Client: The target is a DUF433 domain-containing protein from an unclassified Moorena.

Target sequence: MSIQQITTEYIAIDPDYCYGKPRIAGTRMPVAAIAEMYLEMKESLEEIAHKYDLSLAQVHGAMAYYTKGNREQGTGNRE

Starting nanobody, numbered sequentially: QVQLVESGGGLVQPGGSLRLSCAASGFTDGYYVYAWFRQAPGKEREGVSWLLSVGGSTTYVDSVKDRFTISRHNANNTVYLQMNMLKPEDTAIYYCAARELTRLGRSPESFDYWGQGTQVTVSS

Backbone model:
Amino acid sequence: MSIQQITTEYIAIDPDYCYGKPRIAGTRMPVAAIAEMYLEMKESLEEIAHKYDLSLAQVHGAMAYYTKGNREQGTGNRE
Amino acid sequence: QVQLVESGGGLVQPGGSLRLSCAASGFTDGYYVYAWFRQAPGKEREGVSWLLSVGGSTTYVDSVKDRFTISRHNANNTVYLQMNMLKPEDTAIYYCAARELTRLGRSPESFDYWGQGTQVTVSS
């Protein structure tokens, strides 16, 4: 039984995790946290992957999802 | 009601250490960025350090890197700033601040919740 919904190869949304916000599948790392670390804290994606024991594919997937979600919303908060 | 209350400021000699505390309460469920800002007389408020509540990532302004450490104790939701190797230029009022994760931004204008500040004076 799957207890998470995979919306892209690396991203899951599950009301029981991360307050229902998108996360990296198989982890408790919200997509927005990856975006904060990369965009605001100026960490490289390699540093983020290393610190949290994530693959580069996972962190790139999170950023792709974040960027696409912000672009498609059109009225959301700006980074 | 969100409240941030700083403590731990004081007078210290150059080269000394001080630990600031920020007791945080009243936050709704969610992820937050906690930060320390400081304001010296005649200067604009500037960021010092930032901490992401999920995962614990931190960053620092270059002038305090390797001297200051931001941390957070989850059980009592207290944010700390450990300040080592203090210099006279670190003299300022230090403010604890917070924003929701999705708000984005590192500048004072991006932070919604503020403490009243605690004075740190570094003087011989």

Consultant: Every structure and every effect on binding here is computed, not measured in an experiment.

Client: Does L101H, in the binder's CDR3, gain or lose affinity?

Consultant: It is predicted to lose a great deal. L101 packs against target A32, A33 and E36, whereas the histidine design finds no reliable pose. A polar ring probably suits those helical alanines poorly.

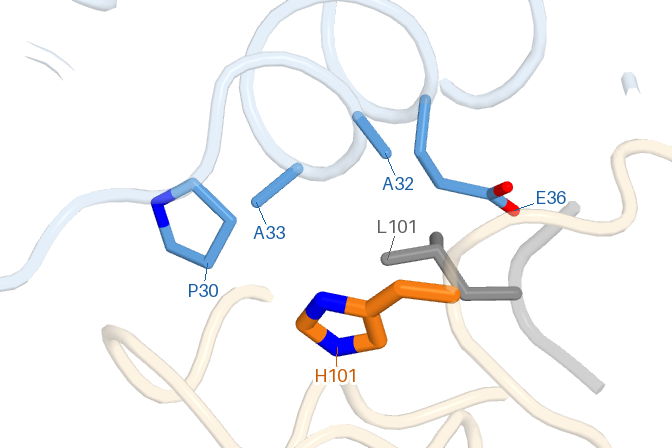
L101H near target P30, A32, A33 and E36, with the old side chain gray, the new one orange and target residues blue. Here and below, any dashes link polar atoms that lie close in one sampled model; the text counts only contacts that most of the models share.

Client: Is L101F an improvement?

Consultant: No, predicted binding is neither better nor worse. Phenylalanine keeps target A32 and A33 but gives up E36, suggesting that nonpolar contact with the alanines matters more. The starting design stays.

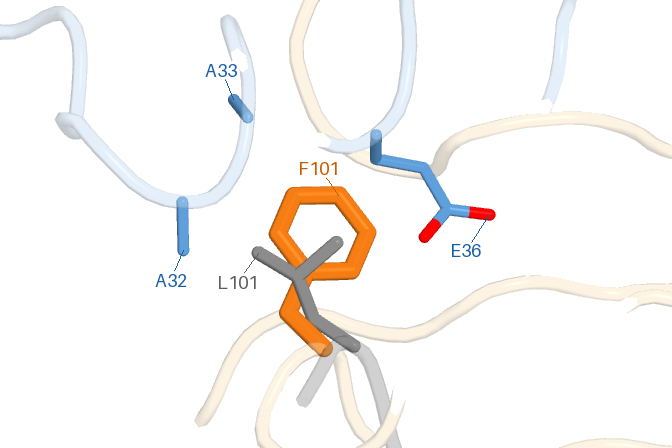
L101F beside target A32, A33 and E36.

Client: Does G30P, in CDR1, retain less affinity than the starting design?

Consultant: No, it is predicted to hold more. Glycine only grazes target Y19, while proline packs against it, and binder V54 gains contact with target A33. Proline may also steady the loop by restricting its backbone. This becomes the best design so far.

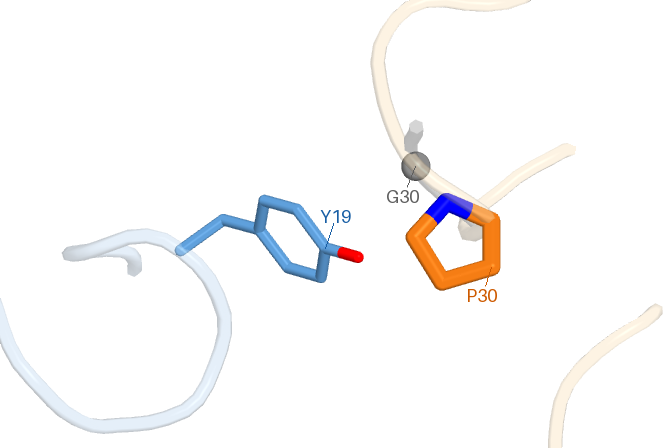
G30P with target Y19.

Client: Judge Y31G, next door: does binding drop?

Consultant: Yes, it drops in the prediction. Binder Y31 lies against the target's loop residues C18, Y19, K21 and P30, and glycine holds none of them. The pose shifts, and binder D29 loses target Y19, so the broad ring seems to anchor CDR1.

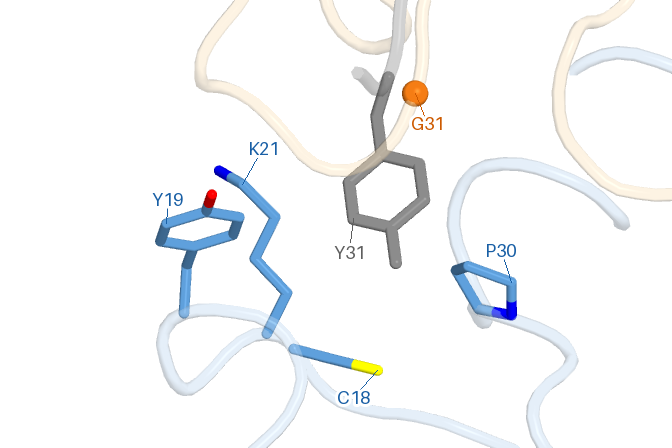
Y31G among target C18, Y19, K21 and P30.

Client: How does S110A, in CDR3, compare with the best design so far?

Consultant: The predictions match closely. Neither serine nor alanine makes lasting contact with the target. Binder R106 gains a hydrogen bond to the backbone of target E40, without evident benefit, and S110 stays.

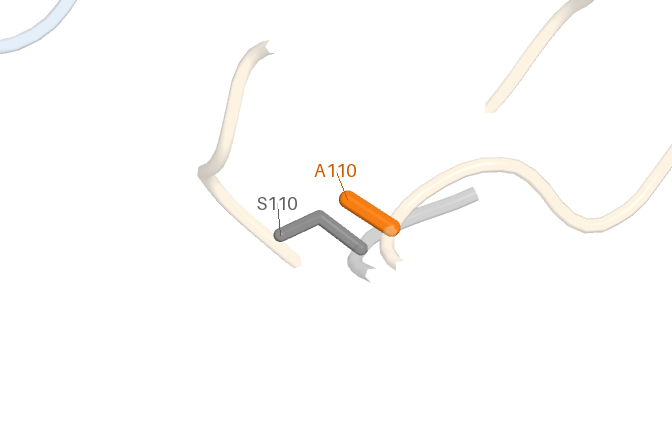
S110A, with no target residue near enough to draw.

Client: Tell me whether P30R gains or loses affinity.

Consultant: It loses predicted affinity. Proline's packing on target Y19 gives way to backbone hydrogen bonds to that residue from binder R30 and D29. Binder L52 picks up target M41, V54 trades target A33 for P30, and L104 loses target Y66. The new bonds apparently cannot replace the rigid ring.

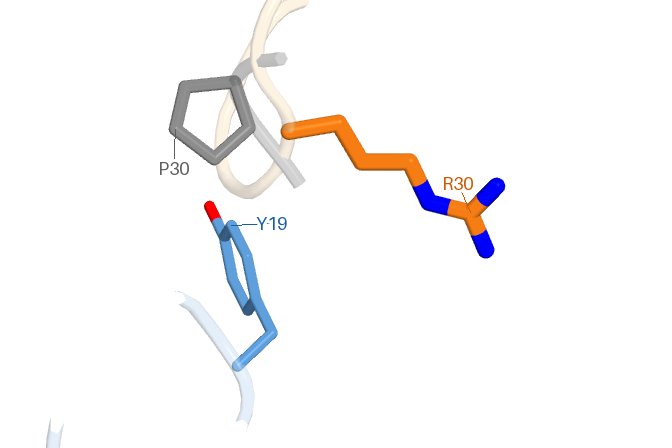
P30R with target Y19.

Client: Does P30F improve binding?

Consultant: No, it is a predicted regression. Phenylalanine leaves target Y19 and merely brushes target R28. Hydrophobicity alone therefore seems insufficient here, and the binder keeps P30.

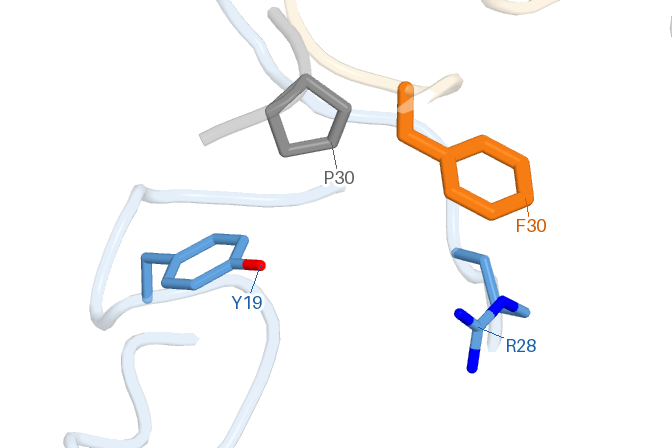
P30F with target Y19 and R28.

Client: Does R106V, in CDR3, retain less affinity than the best design so far?

Consultant: Yes, the model has it retaining less. Valine packs on target E40 as arginine does, but binder G105 loses its backbone hydrogen bond to E40. Removing a positive charge beside that glutamate may also cost something.

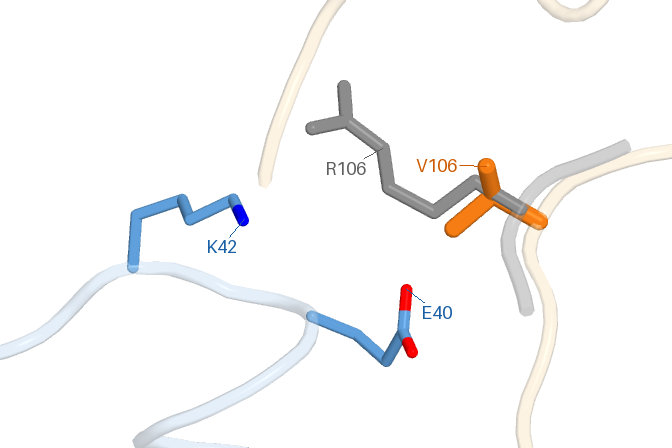
R106V near target E40 and K42.

Client: Judge S57N, in CDR2: does binding drop?

Consultant: No, it is expected to hold steady. Serine hydrogen-bonds to target E43 and K51; asparagine bonds to target E43 and Y52 and packs on M37 and M41. Binder L52 gains target M41 as T59 loses it. The exchanges seem to balance, and S57 stays.

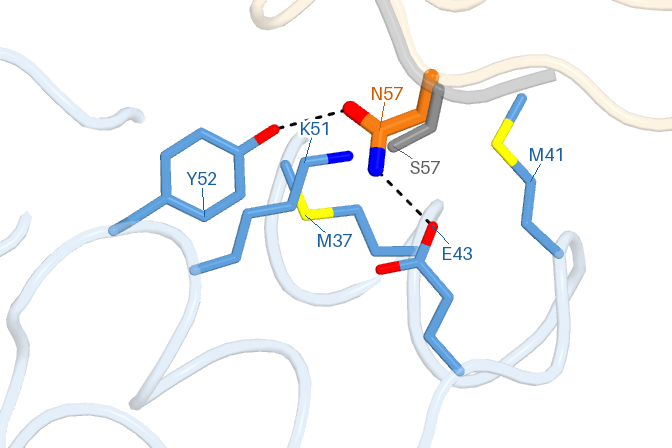
S57N among target M37, M41, E43, K51 and Y52.

Client: How does E100D, in CDR3, compare with the best design so far?

Consultant: It outperforms it by a wide predicted margin. Neither acid keeps in contact with the target, but binder R106 now forms a salt bridge with target E40. The shorter side chain may help arrange CDR3, though that is only an inference. The best design so far now carries G30P/E100D.

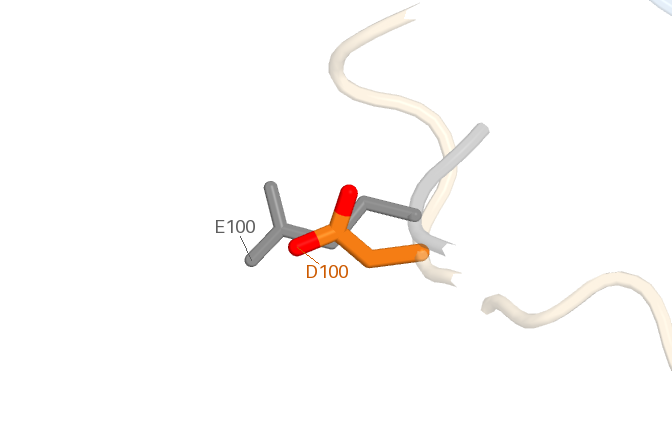
E100D, with no target residue within drawing range.

Client: On that background, does S110A gain or lose affinity?

Consultant: Neither; predicted affinity is essentially unchanged. Again neither residue settles against the target, so the hydroxyl appears dispensable. The substitution is not carried forward.

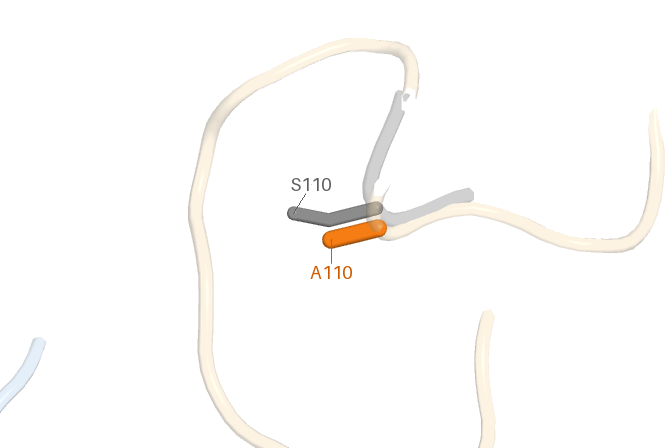
S110A, with no target residue close enough to show.

Client: Is L52F, in CDR2, an improvement?

Consultant: No, it is a severe predicted regression. Binder L52 sits against the target's helical A33, E36 and M37, and with phenylalanine no dependable pose emerges. The aromatic ring may not fit the space that leucine fills.

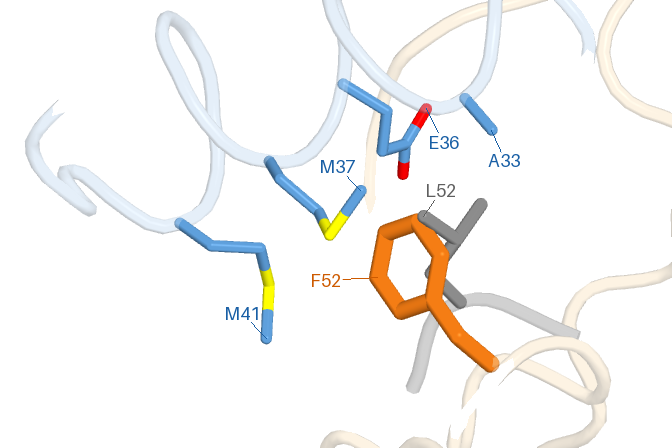
L52F beside target A33, E36, M37 and M41.

Client: Does L101W retain less affinity than the best design so far?

Consultant: Yes, far less is predicted. Leucine here touches target A32 and E36, while tryptophan leaves the placement of the binder uncertain. With phenylalanine tolerated earlier and histidine not, the site seems to want a wholly nonpolar side chain of limited size.

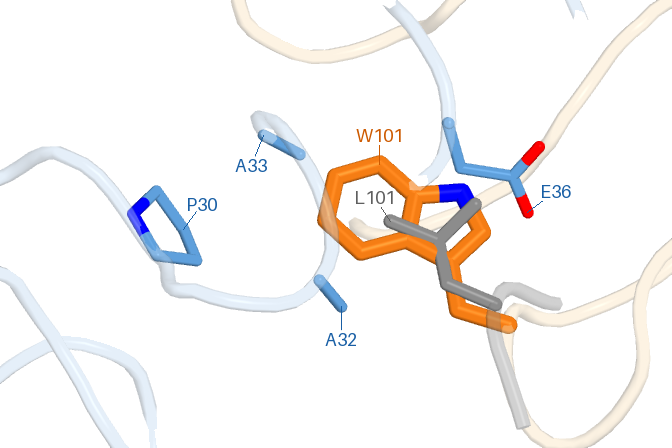
L101W near target P30, A32, A33 and E36.

Client: Judge R103Y, also in CDR3: does binding drop?

Consultant: No, computed binding holds steady. Arginine only skims target E36, whereas tyrosine packs on T75 and R78 near the target's C-terminus, and binder V33 loses target E36. The new contacts bring no net gain, so R103 stays.

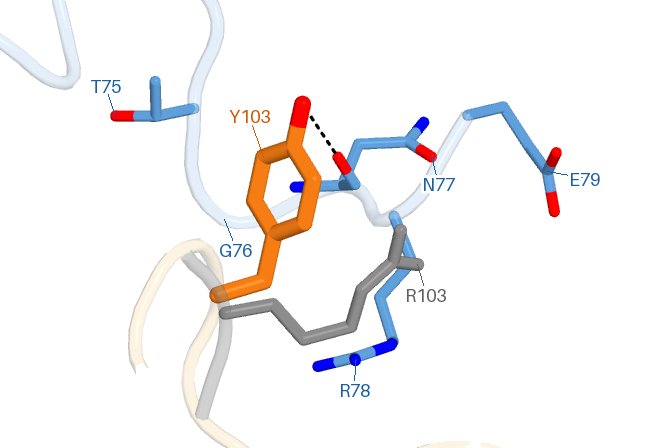
R103Y with target T75, G76, N77, R78 and E79.

Client: How does L52I compare with the best design so far?

Consultant: It falls far short in the prediction. Isoleucine keeps target A33 and E36 but exchanges M37 for M41. That modest change hardly explains so large a loss. Together with L52F, it suggests that leucine's exact shape matters, since isoleucine is the same size but branches nearer the backbone.

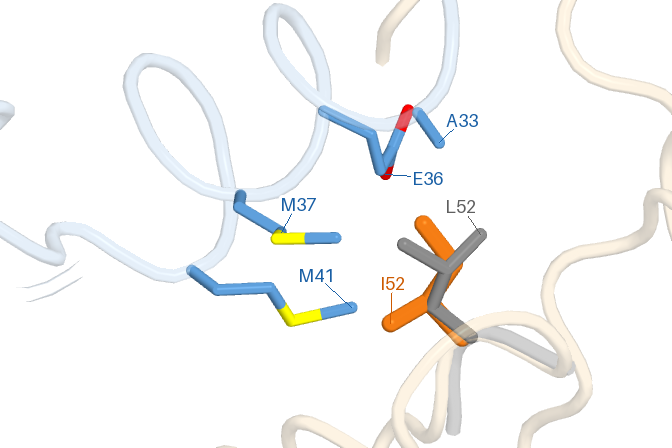
L52I beside target A33, E36, M37 and M41.

Client: Tell me whether V33H, in CDR1, gains or loses affinity.

Consultant: It is predicted to lose heavily. Binder V33 packs on target E36, and the histidine design has no convincing pose. A larger, polar ring may crowd a glutamate that binder L52, R99 and L101 also touch.

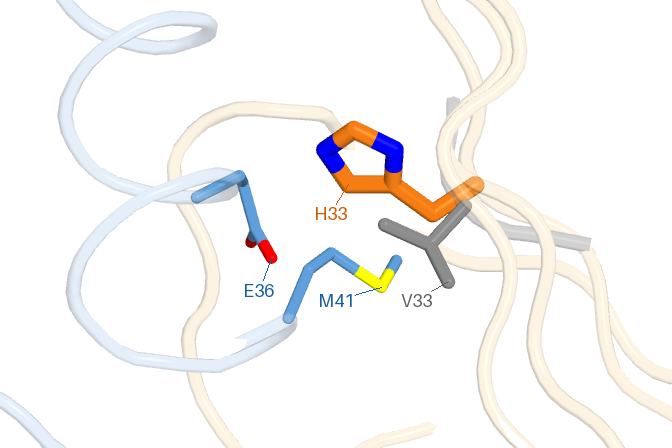
V33H, laid onto the earlier design's pose, with target E36 and M41.

Client: Does S57D improve binding?

Consultant: No, modelled binding is about the same. Serine packs on target M41 and hydrogen-bonds to E43 and K51. Aspartate forms a salt bridge with target K51, hydrogen-bonds to Y52 and packs on M37 and Y52, but sits near the like charge of E43.

Binder L52 gains target M41 as T59 loses it, binder G55 loses its backbone bond to target Y52, and L101 loses target E36. Gains and losses plausibly cancel, and serine stays.

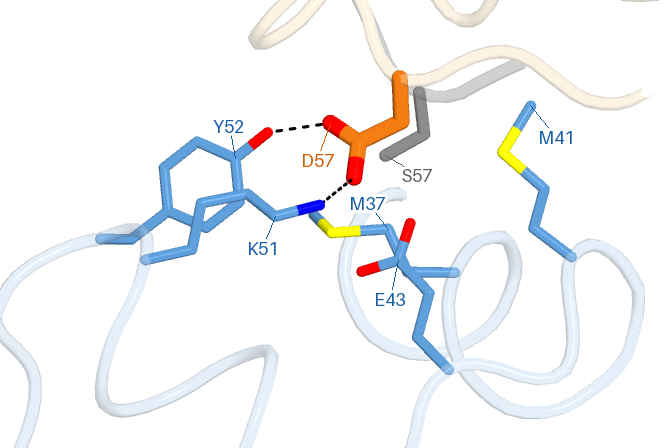
S57D among target M37, M41, E43, K51 and Y52.

Client: Does P30G retain less affinity than the best design so far?

Consultant: Yes, much less is predicted. Glycine makes a backbone hydrogen bond to target Y19 in place of proline's packing, while binder Y31 loses target K21 and V54 loses target A33. Proline thus seems to matter with D100 present too, perhaps by holding CDR1 in shape.

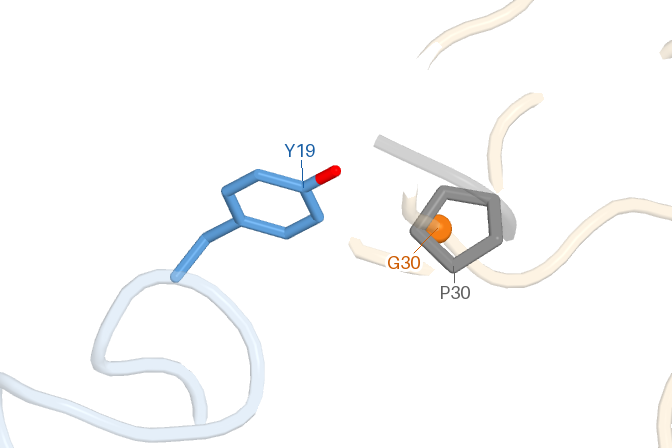
P30G with target Y19.

Client: Which design is best overall?

Consultant: G30P/E100D, which is predicted to bind far better than the starting design, although its modelled interface is only moderately certain.

Final sequence: QVQLVESGGGLVQPGGSLRLSCAASGFTDPYYVYAWFRQAPGKEREGVSWLLSVGGSTTYVDSVKDRFTISRHNANNTVYLQMNMLKPEDTAIYYCAARDLTRLGRSPESFDYWGQGTQVTVSS

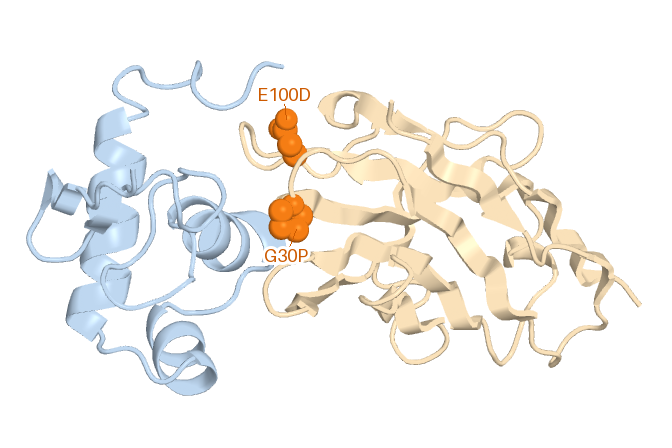
The whole final complex, with the target pale blue, the binder pale orange and the side chains that differ from the start as orange spheres.

Client: What does this target want from a binder?

Consultant: At the target's loop around Y19, the predictions favor a rigid proline at binder position 30 and a broad tyrosine at 31. Against the helical surface from target A32 to M37, they favor nonpolar side chains that fit closely: valine at binder 33, leucine at 52, and leucine or phenylalanine at 101.

The target's glutamates pair with arginines, E36 with binder R99 (never varied here) and E40 with binder R106, backed by a backbone hydrogen bond from G105. Aspartate is favored at binder 100, apparently acting indirectly. Binder 57 accepts serine, asparagine or aspartate, and the substitutions at 103 and 110 make little difference.

The predictions argue against glycine, arginine or phenylalanine at binder 30, glycine at 31, histidine at 33, isoleucine or phenylalanine at 52, histidine or tryptophan at 101, and valine at 106. They favor preserving the close fit, since added hydrogen bonds or contacts do not by themselves make a better design.